Scientist: The target is a DUF1840 domain-containing protein from Chromatiales: MIVTFHSKDYYPITMFGEAALQLIEKMGCTPKVPGAIYAEDVPQALWQLQQNLEDLPQDLTATVAAEAAEAQVSLHTRAVPLLEMLRGAAKKQHNISWD

The starting nanobody, numbered sequentially along its chain, is: DVQLVESGGGLVQAGGSLRVSCAASGRNLGFALMGWFRQAPGKEREFVAAINWRRGTTYYADSVKGRFTISRDSAKNTVYLQMNSLKPEDTAVYYCAAGYLFIRGLYSLEDEYDYWGQGTQVTVSS

Predicted starting complex, target first:
């Protein structure tokens, strides 16, 4: 499944649905497609996404930490364009949607 | 629709202390990054200090480390800069700035800040 995120004045962001649903949940939204958030909720969604991407345990063993860190780095890397879309939408007061 | 208003600037003797404040008002105040920059006459604006609003972690330019302390009051959407052991080279206009996104390693870059205050003058006399 391919999910596309939209906001006015921003390029659409396309990603695989598994990653998209995880990011949507980490934004504090229901992890389902399609969906949307109003501009007034975008700053909180951006805050939540940042918190949930950064709050992984730092005290794991090398083996467990390597697996957890690799998964988090991959999802965080996929999140970068979405984080920037959310930043722009927060500043310009635009909605975000996905389908 | 966001406004950042600095206050607390003024004239102080070398070796003295001063605290400046920055209050955020308006809509969409969910900032993750707040910081202070300064610009002396004839120089480029430079990074002074930043705070990760969510975690409270603080960052400082080498030139102010150990002398300046950035802090926050989350209930008032206000950030502070306590400046101790002031030197004449600290004389500058101090600007408050806020951003929606915190990226580690990039907090010293002006492009990471979405809103800026008008600045408050700090003058350190010898």
């Amino acid at each position: 499944m391919i999910v596309t995120f939209h906001s006015k004045d921003y390029y659409p962001i396309t990603m695989f649905g598994e990653a998209a649903l995880q990011l949507i949940e980490k934004m504090g939204c229901t992890p389902k497609v399609p969906g949307a958030i109003y501009a007034e909720d975008v700053p909180q969604a951006l805050w939540q996404l940042q918190q949930n991407l950064e709050d992984l345990p730092q005290d794991l063993t090398a083996t467990v930490a390597a697996e957890a860190a690799e998964a988090q780095v991959s999802l965080h890397t996929r999140a970068v364009p979405l984080l920037e879309m959310l930043r722009g939408a927060a500043k310009k007061q635009h909605n975000i949607s996905w389908d | 629709d966001v406004q950042l208003v600095e206050s607390g600037g003024g004239l102080v003797q070398a070796g003295g202390s001063l605290r400046v404040s920055c209050a955020a008002s308006g809509r969409n105040l969910g900032f993750a990054l707040m910081g202070w920059f300064r610009q002396a006459p004839g120089k480029e604006r430079e990074f002074v200090a930043a705070i990760n609003w969510r975690r409270g972690t603080t960052y400082y330019a080498d030139s102010v480390k150990g002398r300046f302390t950035i802090s926050r009051d989350s209930a008032k959407n206000t950030v502070y800069l306590q400046m101790n052991s002031l030197k004449p080279e600290d004389t500058a206009v101090y600007y408050c700035a806020a951003g929606y996104l915190f990226i580690r390693g990039l907090y010293s870059l002006e492009d990471e800040y979405d809103y800026w205050g008008q600045g408050t003058q700090v003058t350190v006399s010898s």

Colleague: Every structure and binding outcome here comes from computation, not measurement.

Scientist: If we mutate the binder's phenylalanine 31 to arginine and phenylalanine 102 to arginine, do we lose affinity?

Colleague: Yes, predicted affinity falls. Phe31 in CDR1 grazes the target's Trp47, and Phe102 in CDR3 hydrogen-bonds through its backbone to the target's Gln50. With two aromatic rings exchanged for positive charges, no reliable pose emerges. Either mutation could be responsible, and the starting design remains the baseline.

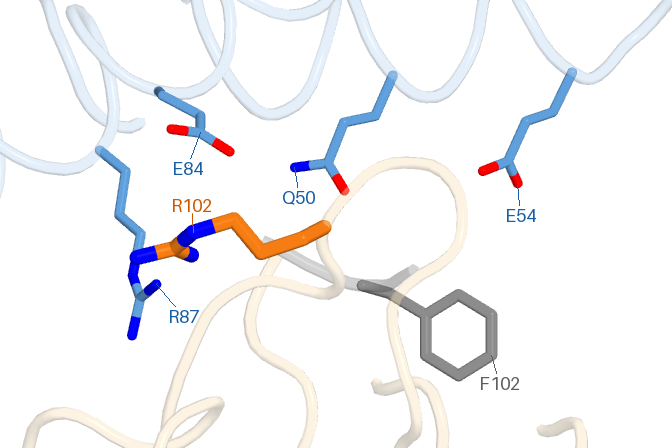
Phenylalanine 102 to arginine, overlaid on the earlier pose near target Gln50 and Glu54, with the old side chain gray, the new one orange and target residues blue. In every panel, a dashed line is a polar contact in that particular model; the text follows the consensus of the predictions, so the two can differ.

Scientist: Does the tyrosine 100 to glutamate mutant retain less affinity than the baseline?

Colleague: Yes, it is predicted to retain less. Tyr100 in CDR3 rests against the target's Leu46, Ala90 and Lys91, and its backbone bonds to Gln50. The mutant's placement is uncertain. A charged carboxylate probably covers that largely nonpolar patch poorly, even with a lysine nearby.

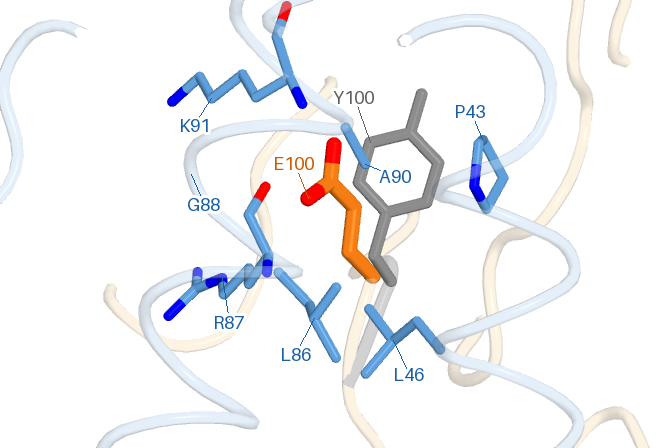
Tyrosine 100 to glutamate, overlaid on the earlier pose near target Leu46, Ala90 and Lys91.

Scientist: Is phenylalanine 31 to methionine deleterious to binding?

Colleague: No, it is predicted to be advantageous, and becomes the baseline. The flexible Met31 gives up the ring's faint contact with target Trp47 and has no steady partner, while the binder's Tyr100 gains contact with target Arg87. Any benefit may be indirect, as the contacts at position 31 don't explain it.

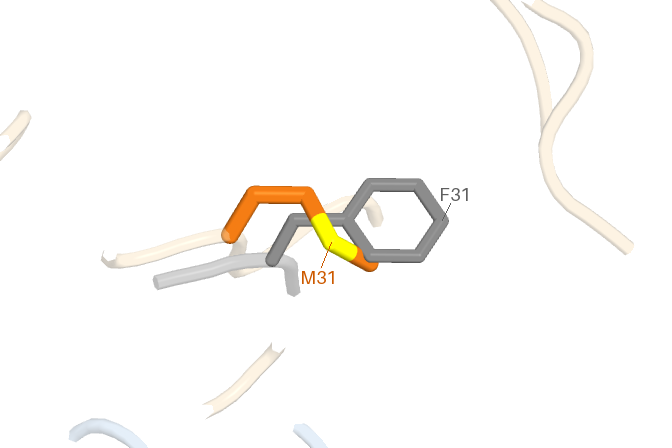
Phenylalanine 31 to methionine, with no target residue close enough to show.

Scientist: Could you tell me whether arginine 54 to glutamine makes this a weaker binder?

Colleague: Not weaker; stronger, in fact, by prediction. Arg54 in CDR2 lies against the target's Trp47 and Gln51 and forms a salt bridge with its Glu54. Glutamine loses the bridge, keeps the packing and adds a hydrogen bond to the Trp47 backbone. A shorter, neutral amide seems to fit better, and we carry it forward.

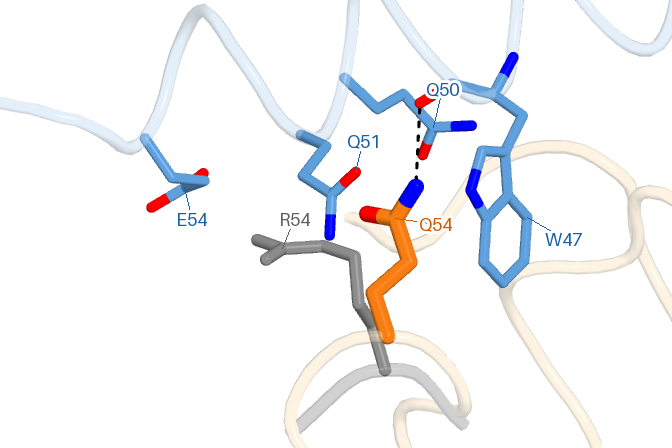
Arginine 54 to glutamine, beside target Trp47, Gln51 and Glu54.

Scientist: If we change aspartate 114 to tryptophan, do we lose affinity?

Colleague: Yes, predicted affinity falls steeply. Asp114 in CDR3 forms salt bridges with the target's Arg87 and Lys91, whereas the mutant finds no convincing pose. A bulky, neutral ring cannot pair with those positive charges, which likely explains the loss.

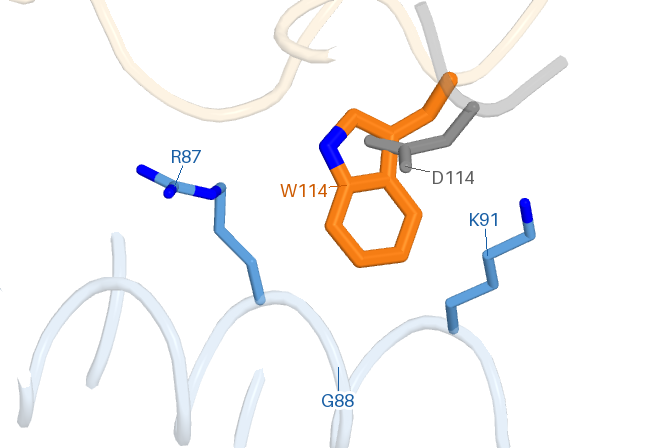
Aspartate 114 to tryptophan, beside target Arg87 and Lys91.

Scientist: Does a mutant with leucine 101 to valine and tyrosine 113 to methionine retain less affinity?

Colleague: Yes, far less in the prediction, and its pose is unresolved. Both positions are in CDR3: Leu101 nestles among the target's Leu46, Gln50, Leu83 and Arg87, while Tyr113 only brushes Arg87. Valine may be too short to fill leucine's place, but this pair doesn't separate the two effects.

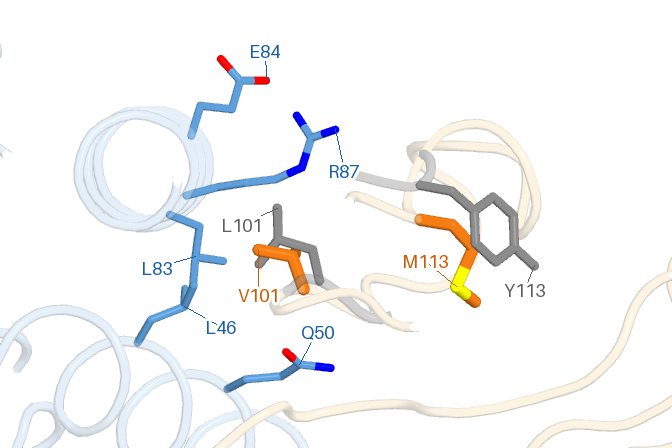
Leucine 101 to valine and tyrosine 113 to methionine, near target Leu46, Gln50, Leu83 and Arg87.

Scientist: Is leucine 101 to glutamine deleterious?

Colleague: Yes, it is predicted to be severely deleterious, with no dependable pose. Glutamine is near leucine in size but polar. That suggests the site beside the target's Leu46 and Leu83 needs a hydrophobic occupant.

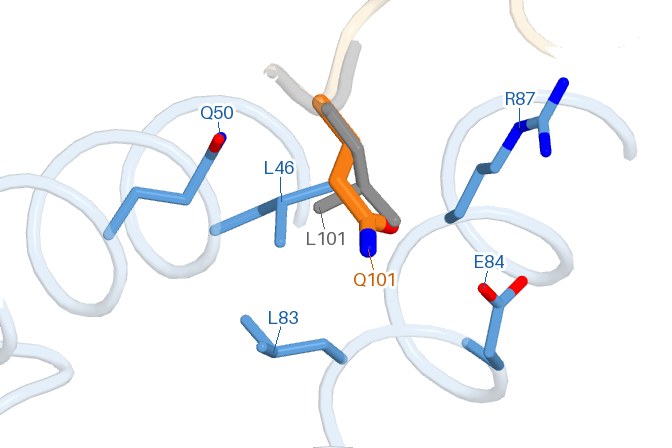
Leucine 101 to glutamine, overlaid on the earlier pose near target Leu46, Leu83 and Arg87.

Scientist: I wonder whether leucine 101 to phenylalanine with isoleucine 103 to arginine makes a weaker binder.

Colleague: Yes, a much weaker one is predicted, and it cannot be placed with confidence. Phenylalanine puts a larger ring into leucine's site. Ile103 in CDR3 only skims the target's Glu84, and although arginine could in principle pair with that acid, nothing here supports it. The blame can't be divided from this mutant.

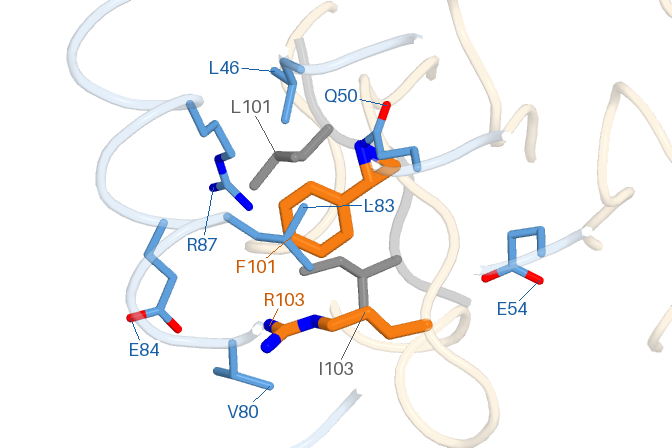
Leucine 101 to phenylalanine and isoleucine 103 to arginine, near target Leu83, Glu84 and Arg87.

Scientist: If we mutate glycine 30 to valine, do we lose affinity?

Colleague: Yes, modelled affinity drops. Gly30 in CDR1 hardly reaches the target's Trp47, while valine contacts both Pro43 and Trp47. The binder's Glu112 also gains a backbone hydrogen bond to target Arg87. However, its Trp53 loses contact with Trp47, and its Asp114 loses the salt bridge to Lys91. The local gain seems to cost more elsewhere.

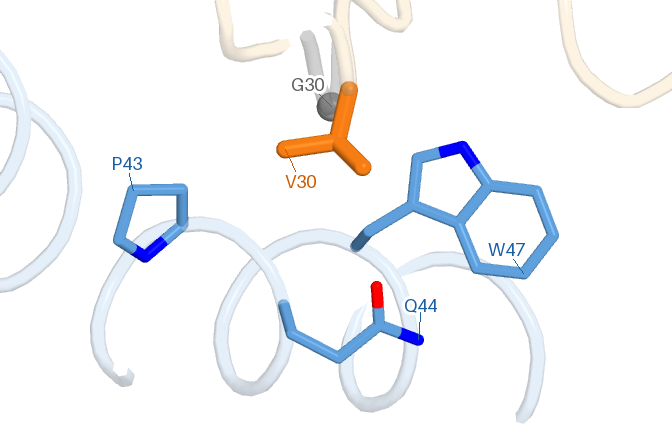
Glycine 30 to valine, beside target Pro43, Gln44 and Trp47.

Scientist: Does the mutant with glycine 30 to leucine and alanine 32 to asparagine retain less affinity than the baseline?

Colleague: No, it is predicted to hold more, and both mutations join the baseline. Leu30 spreads across the target's Pro43, Gln44 and Trp47. Also in CDR1, Ala32 only grazes target Trp47 and Gln50, whereas Asn32 packs against Gln50 and hydrogen-bonds to it. The binder's Gln54 adds a bond to the backbone of target Gln51. Both nonpolar coverage and amide pairing could help, so neither mutation gets sole credit.

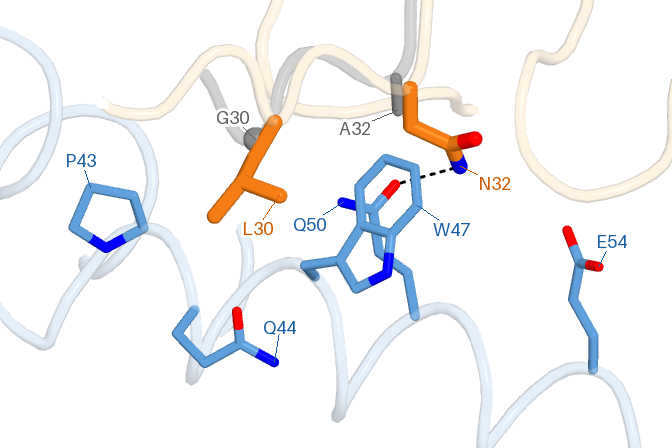
Glycine 30 to leucine and alanine 32 to asparagine, beside target Pro43, Gln44, Trp47 and Gln50.

Scientist: Is leucine 30 to tyrosine together with leucine 101 to phenylalanine deleterious?

Colleague: Yes, strongly so in the prediction, which yields no trustworthy pose. Leu30 covers the target's Pro43, Gln44 and Trp47, and Leu101 now meets Gln50, Leu83 and Arg87. Rigid rings might crowd either site.

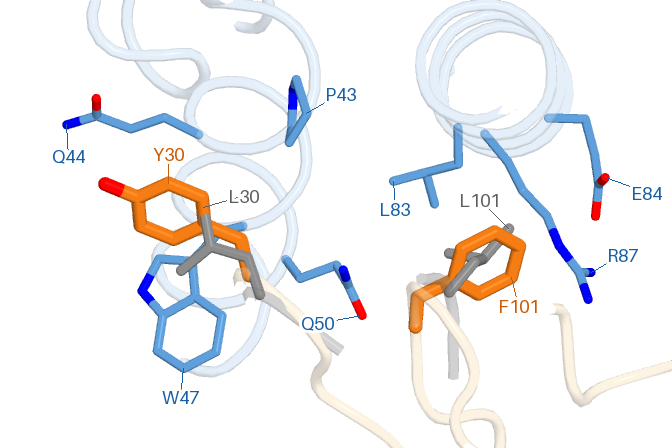
Leucine 30 to tyrosine and leucine 101 to phenylalanine, near target Pro43, Trp47, Leu83 and Arg87.

Scientist: Can you tell me whether aspartate 111 to tyrosine weakens the binder?

Colleague: Yes, it is expected to be far weaker, with no settled pose. Asp111 in CDR3 bonds to the target's Arg87 through its backbone, which tyrosine could also do, so the contacts don't explain this. Perhaps aspartate helps hold the loop's shape.

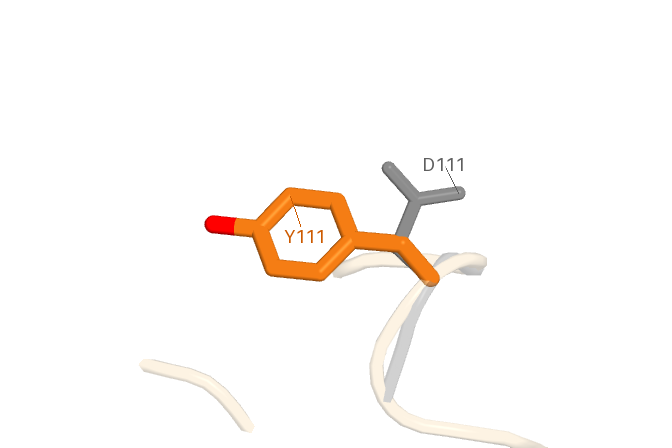
Aspartate 111 to tyrosine, overlaid on the earlier pose, with no target residue close enough to show.

Scientist: If we change leucine 30 to proline, do we lose affinity?

Colleague: Yes, computed affinity falls sharply. Proline keeps contact with the target's Trp47 but loses Pro43 and Gln44. The binder's Leu29 also replaces Asn28 against Pro43. I infer that proline's short reach and constrained backbone rearrange CDR1 unfavorably.

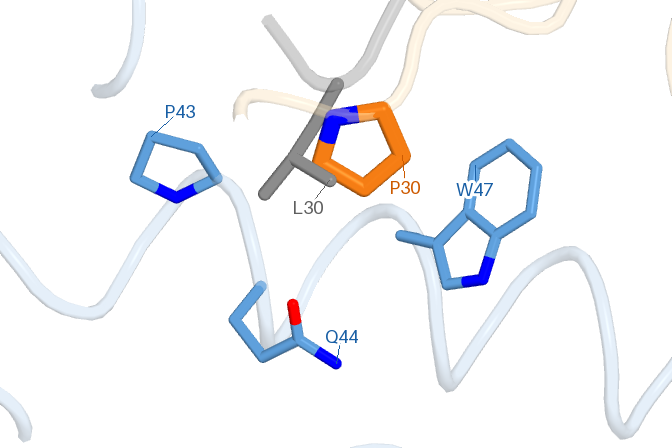
Leucine 30 to proline, beside target Pro43, Gln44 and Trp47.

Scientist: Does the leucine 101 to tryptophan mutant retain less affinity?

Colleague: Yes, much less is predicted, and no clear binding mode appears. Tryptophan's double ring is probably too large for the space leucine fills among the target's Gln50, Leu83 and Arg87.

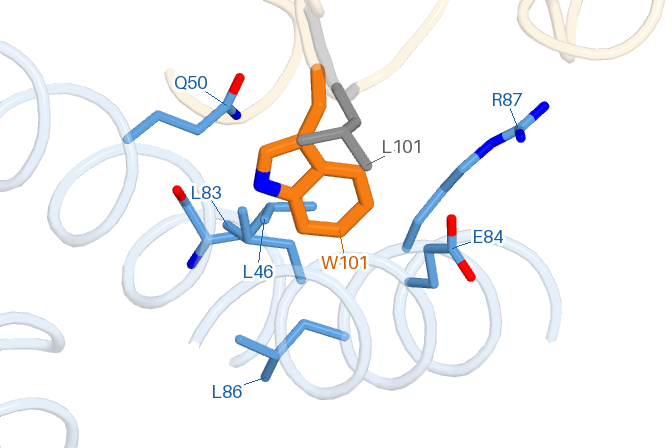
Leucine 101 to tryptophan, overlaid on the earlier pose near target Gln50, Leu83 and Arg87.

Scientist: Is leucine 101 to phenylalanine deleterious on its own?

Colleague: Yes, it is predicted to be highly deleterious, again without a reliable pose. Hydrophobicity alone seems insufficient beside the target's Leu83; shape matters too. This mutation could account for both earlier pairs containing it, leaving the binder's Arg103 and Tyr30 unjudged.

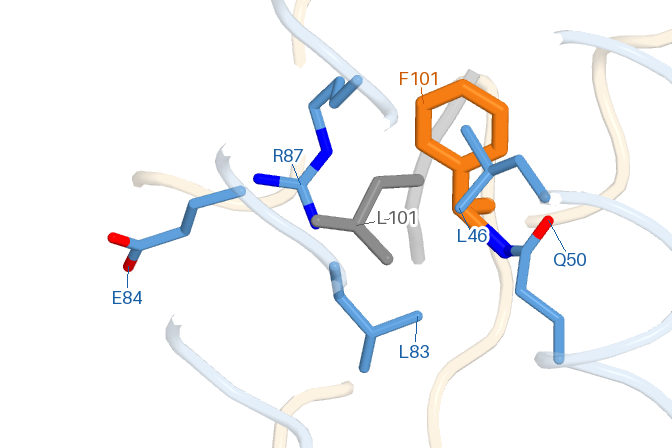
Leucine 101 to phenylalanine, beside target Leu46, Gln50, Leu83 and Arg87.

Scientist: I wonder whether glutamine 54 to phenylalanine with leucine 106 to asparagine gives a weaker binder.

Colleague: Yes, far weaker by prediction, and its position on the target is unclear. Phenylalanine cannot make Gln54's hydrogen bonds to the backbone of target Trp47 and Gln51. Leu106 in CDR3 has no lasting target contact but might support the loop, so either mutation could matter.

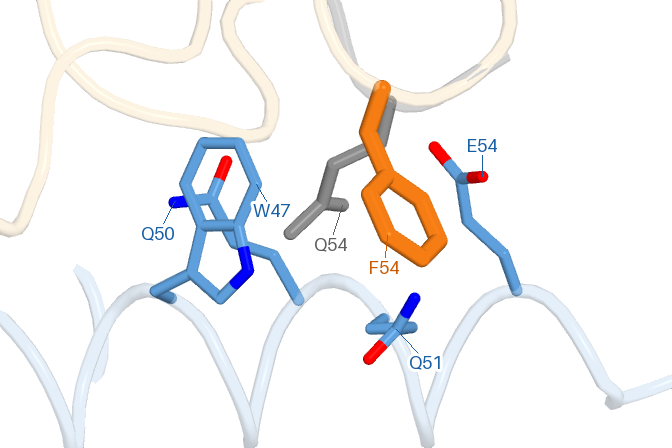
Glutamine 54 to phenylalanine, overlaid on the earlier pose near target Trp47 and Gln51.

Scientist: If we mutate methionine 31 to glutamate and leucine 101 to tyrosine, do we lose affinity?

Colleague: Yes, predicted affinity drops heavily, and the pose becomes uncertain. Met31 at most brushes the target's Trp47, whereas Leu101 sits against Gln50, Leu83 and Arg87. Given the other rings tried at 101, tyrosine is the likelier cause, though glutamate's charge may contribute.

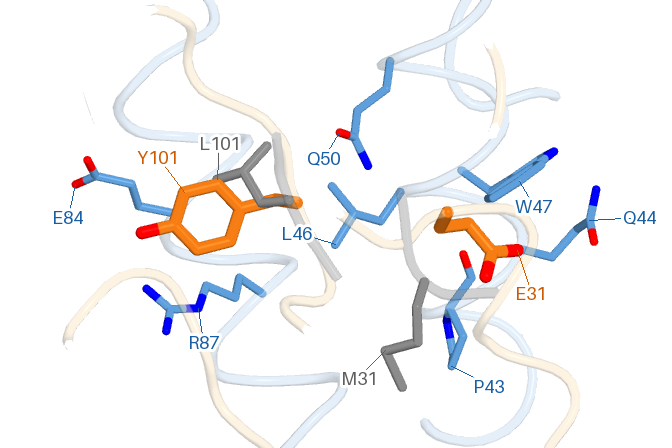
Methionine 31 to glutamate and leucine 101 to tyrosine, overlaid on the earlier pose near target Trp47, Gln50 and Arg87.

Scientist: Does the mutant with arginine 55 to leucine and tyrosine 100 to aspartate retain less affinity?

Colleague: Yes, it is modelled to retain far less, with no credible pose. Leucine cannot keep the salt bridge from Arg55 in CDR2 to the target's Glu54. Aspartate removes the ring lying on target Leu46, Ala90 and Lys91, echoing the earlier glutamate. Their separate costs are unknown.

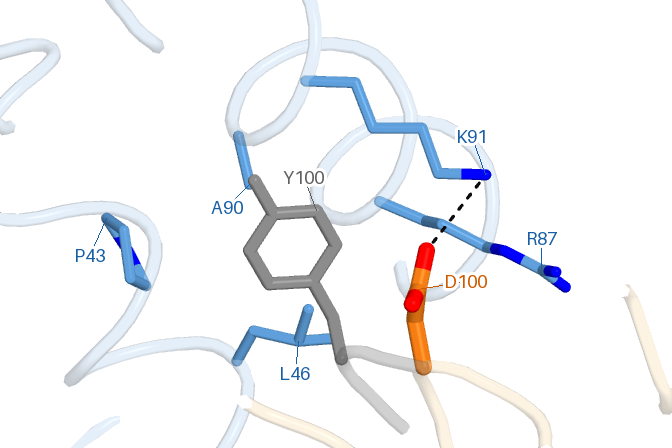
Tyrosine 100 to aspartate, beside target Leu46, Ala90 and Lys91.

Scientist: Is glutamine 54 to leucine deleterious?

Colleague: Yes, the predicted loss is large. Leucine still lies against the target's Trp47 and Gln51, but both hydrogen bonds to their backbone disappear. With the packing preserved, the amide's bonding looks like what this position needs.

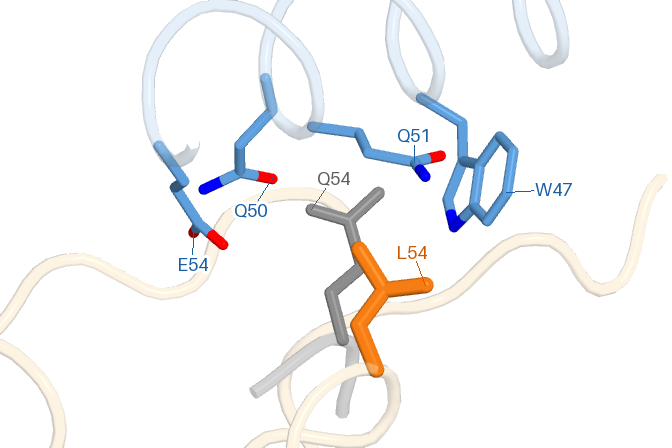
Glutamine 54 to leucine, beside target Trp47 and Gln51.

Scientist: Which design comes out best overall?

Colleague: The one carrying glycine 30 to leucine, phenylalanine 31 to methionine, alanine 32 to asparagine and arginine 54 to glutamine. It is predicted to bind far better than the start, with a confidently modelled interface: DVQLVESGGGLVQAGGSLRVSCAASGRNLLMNLMGWFRQAPGKEREFVAAINWQRGTTYYADSVKGRFTISRDSAKNTVYLQMNSLKPEDTAVYYCAAGYLFIRGLYSLEDEYDYWGQGTQVTVSS

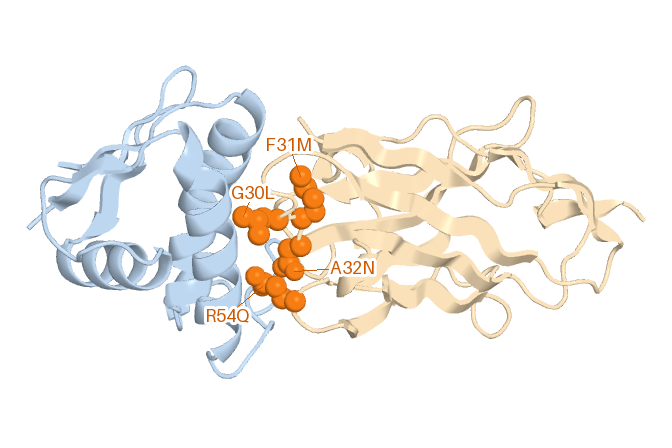
The final complex, with the target pale blue, the binder pale orange and side chains that differ from the start as orange spheres.

Scientist: What does this target want from a binder?

Colleague: On this helical surface, the predictions favor a CDR3 with leucine at 101 against the target's Leu83 and Arg87, tyrosine at 100 over Leu46, Ala90 and Lys91, and aspartate at 114 pairing with Arg87 and Lys91. The backbones of binder residues 100 and 102 bond to target Gln50, and those of 111 and 112 to Arg87.

Around the target's Trp47, they favor the binder's Leu30 together with Asn32, the little-engaged Met31, and a hydrogen-bonding glutamine at 54. The binder's Trp53 stays against Trp47, and its Arg55 pairs with target Glu54.

In the binder, they disfavor rings or glutamine at 101, acids at 100, valine or proline at 30, leucine at 54, and bulky aromatics replacing Asp111 or Asp114.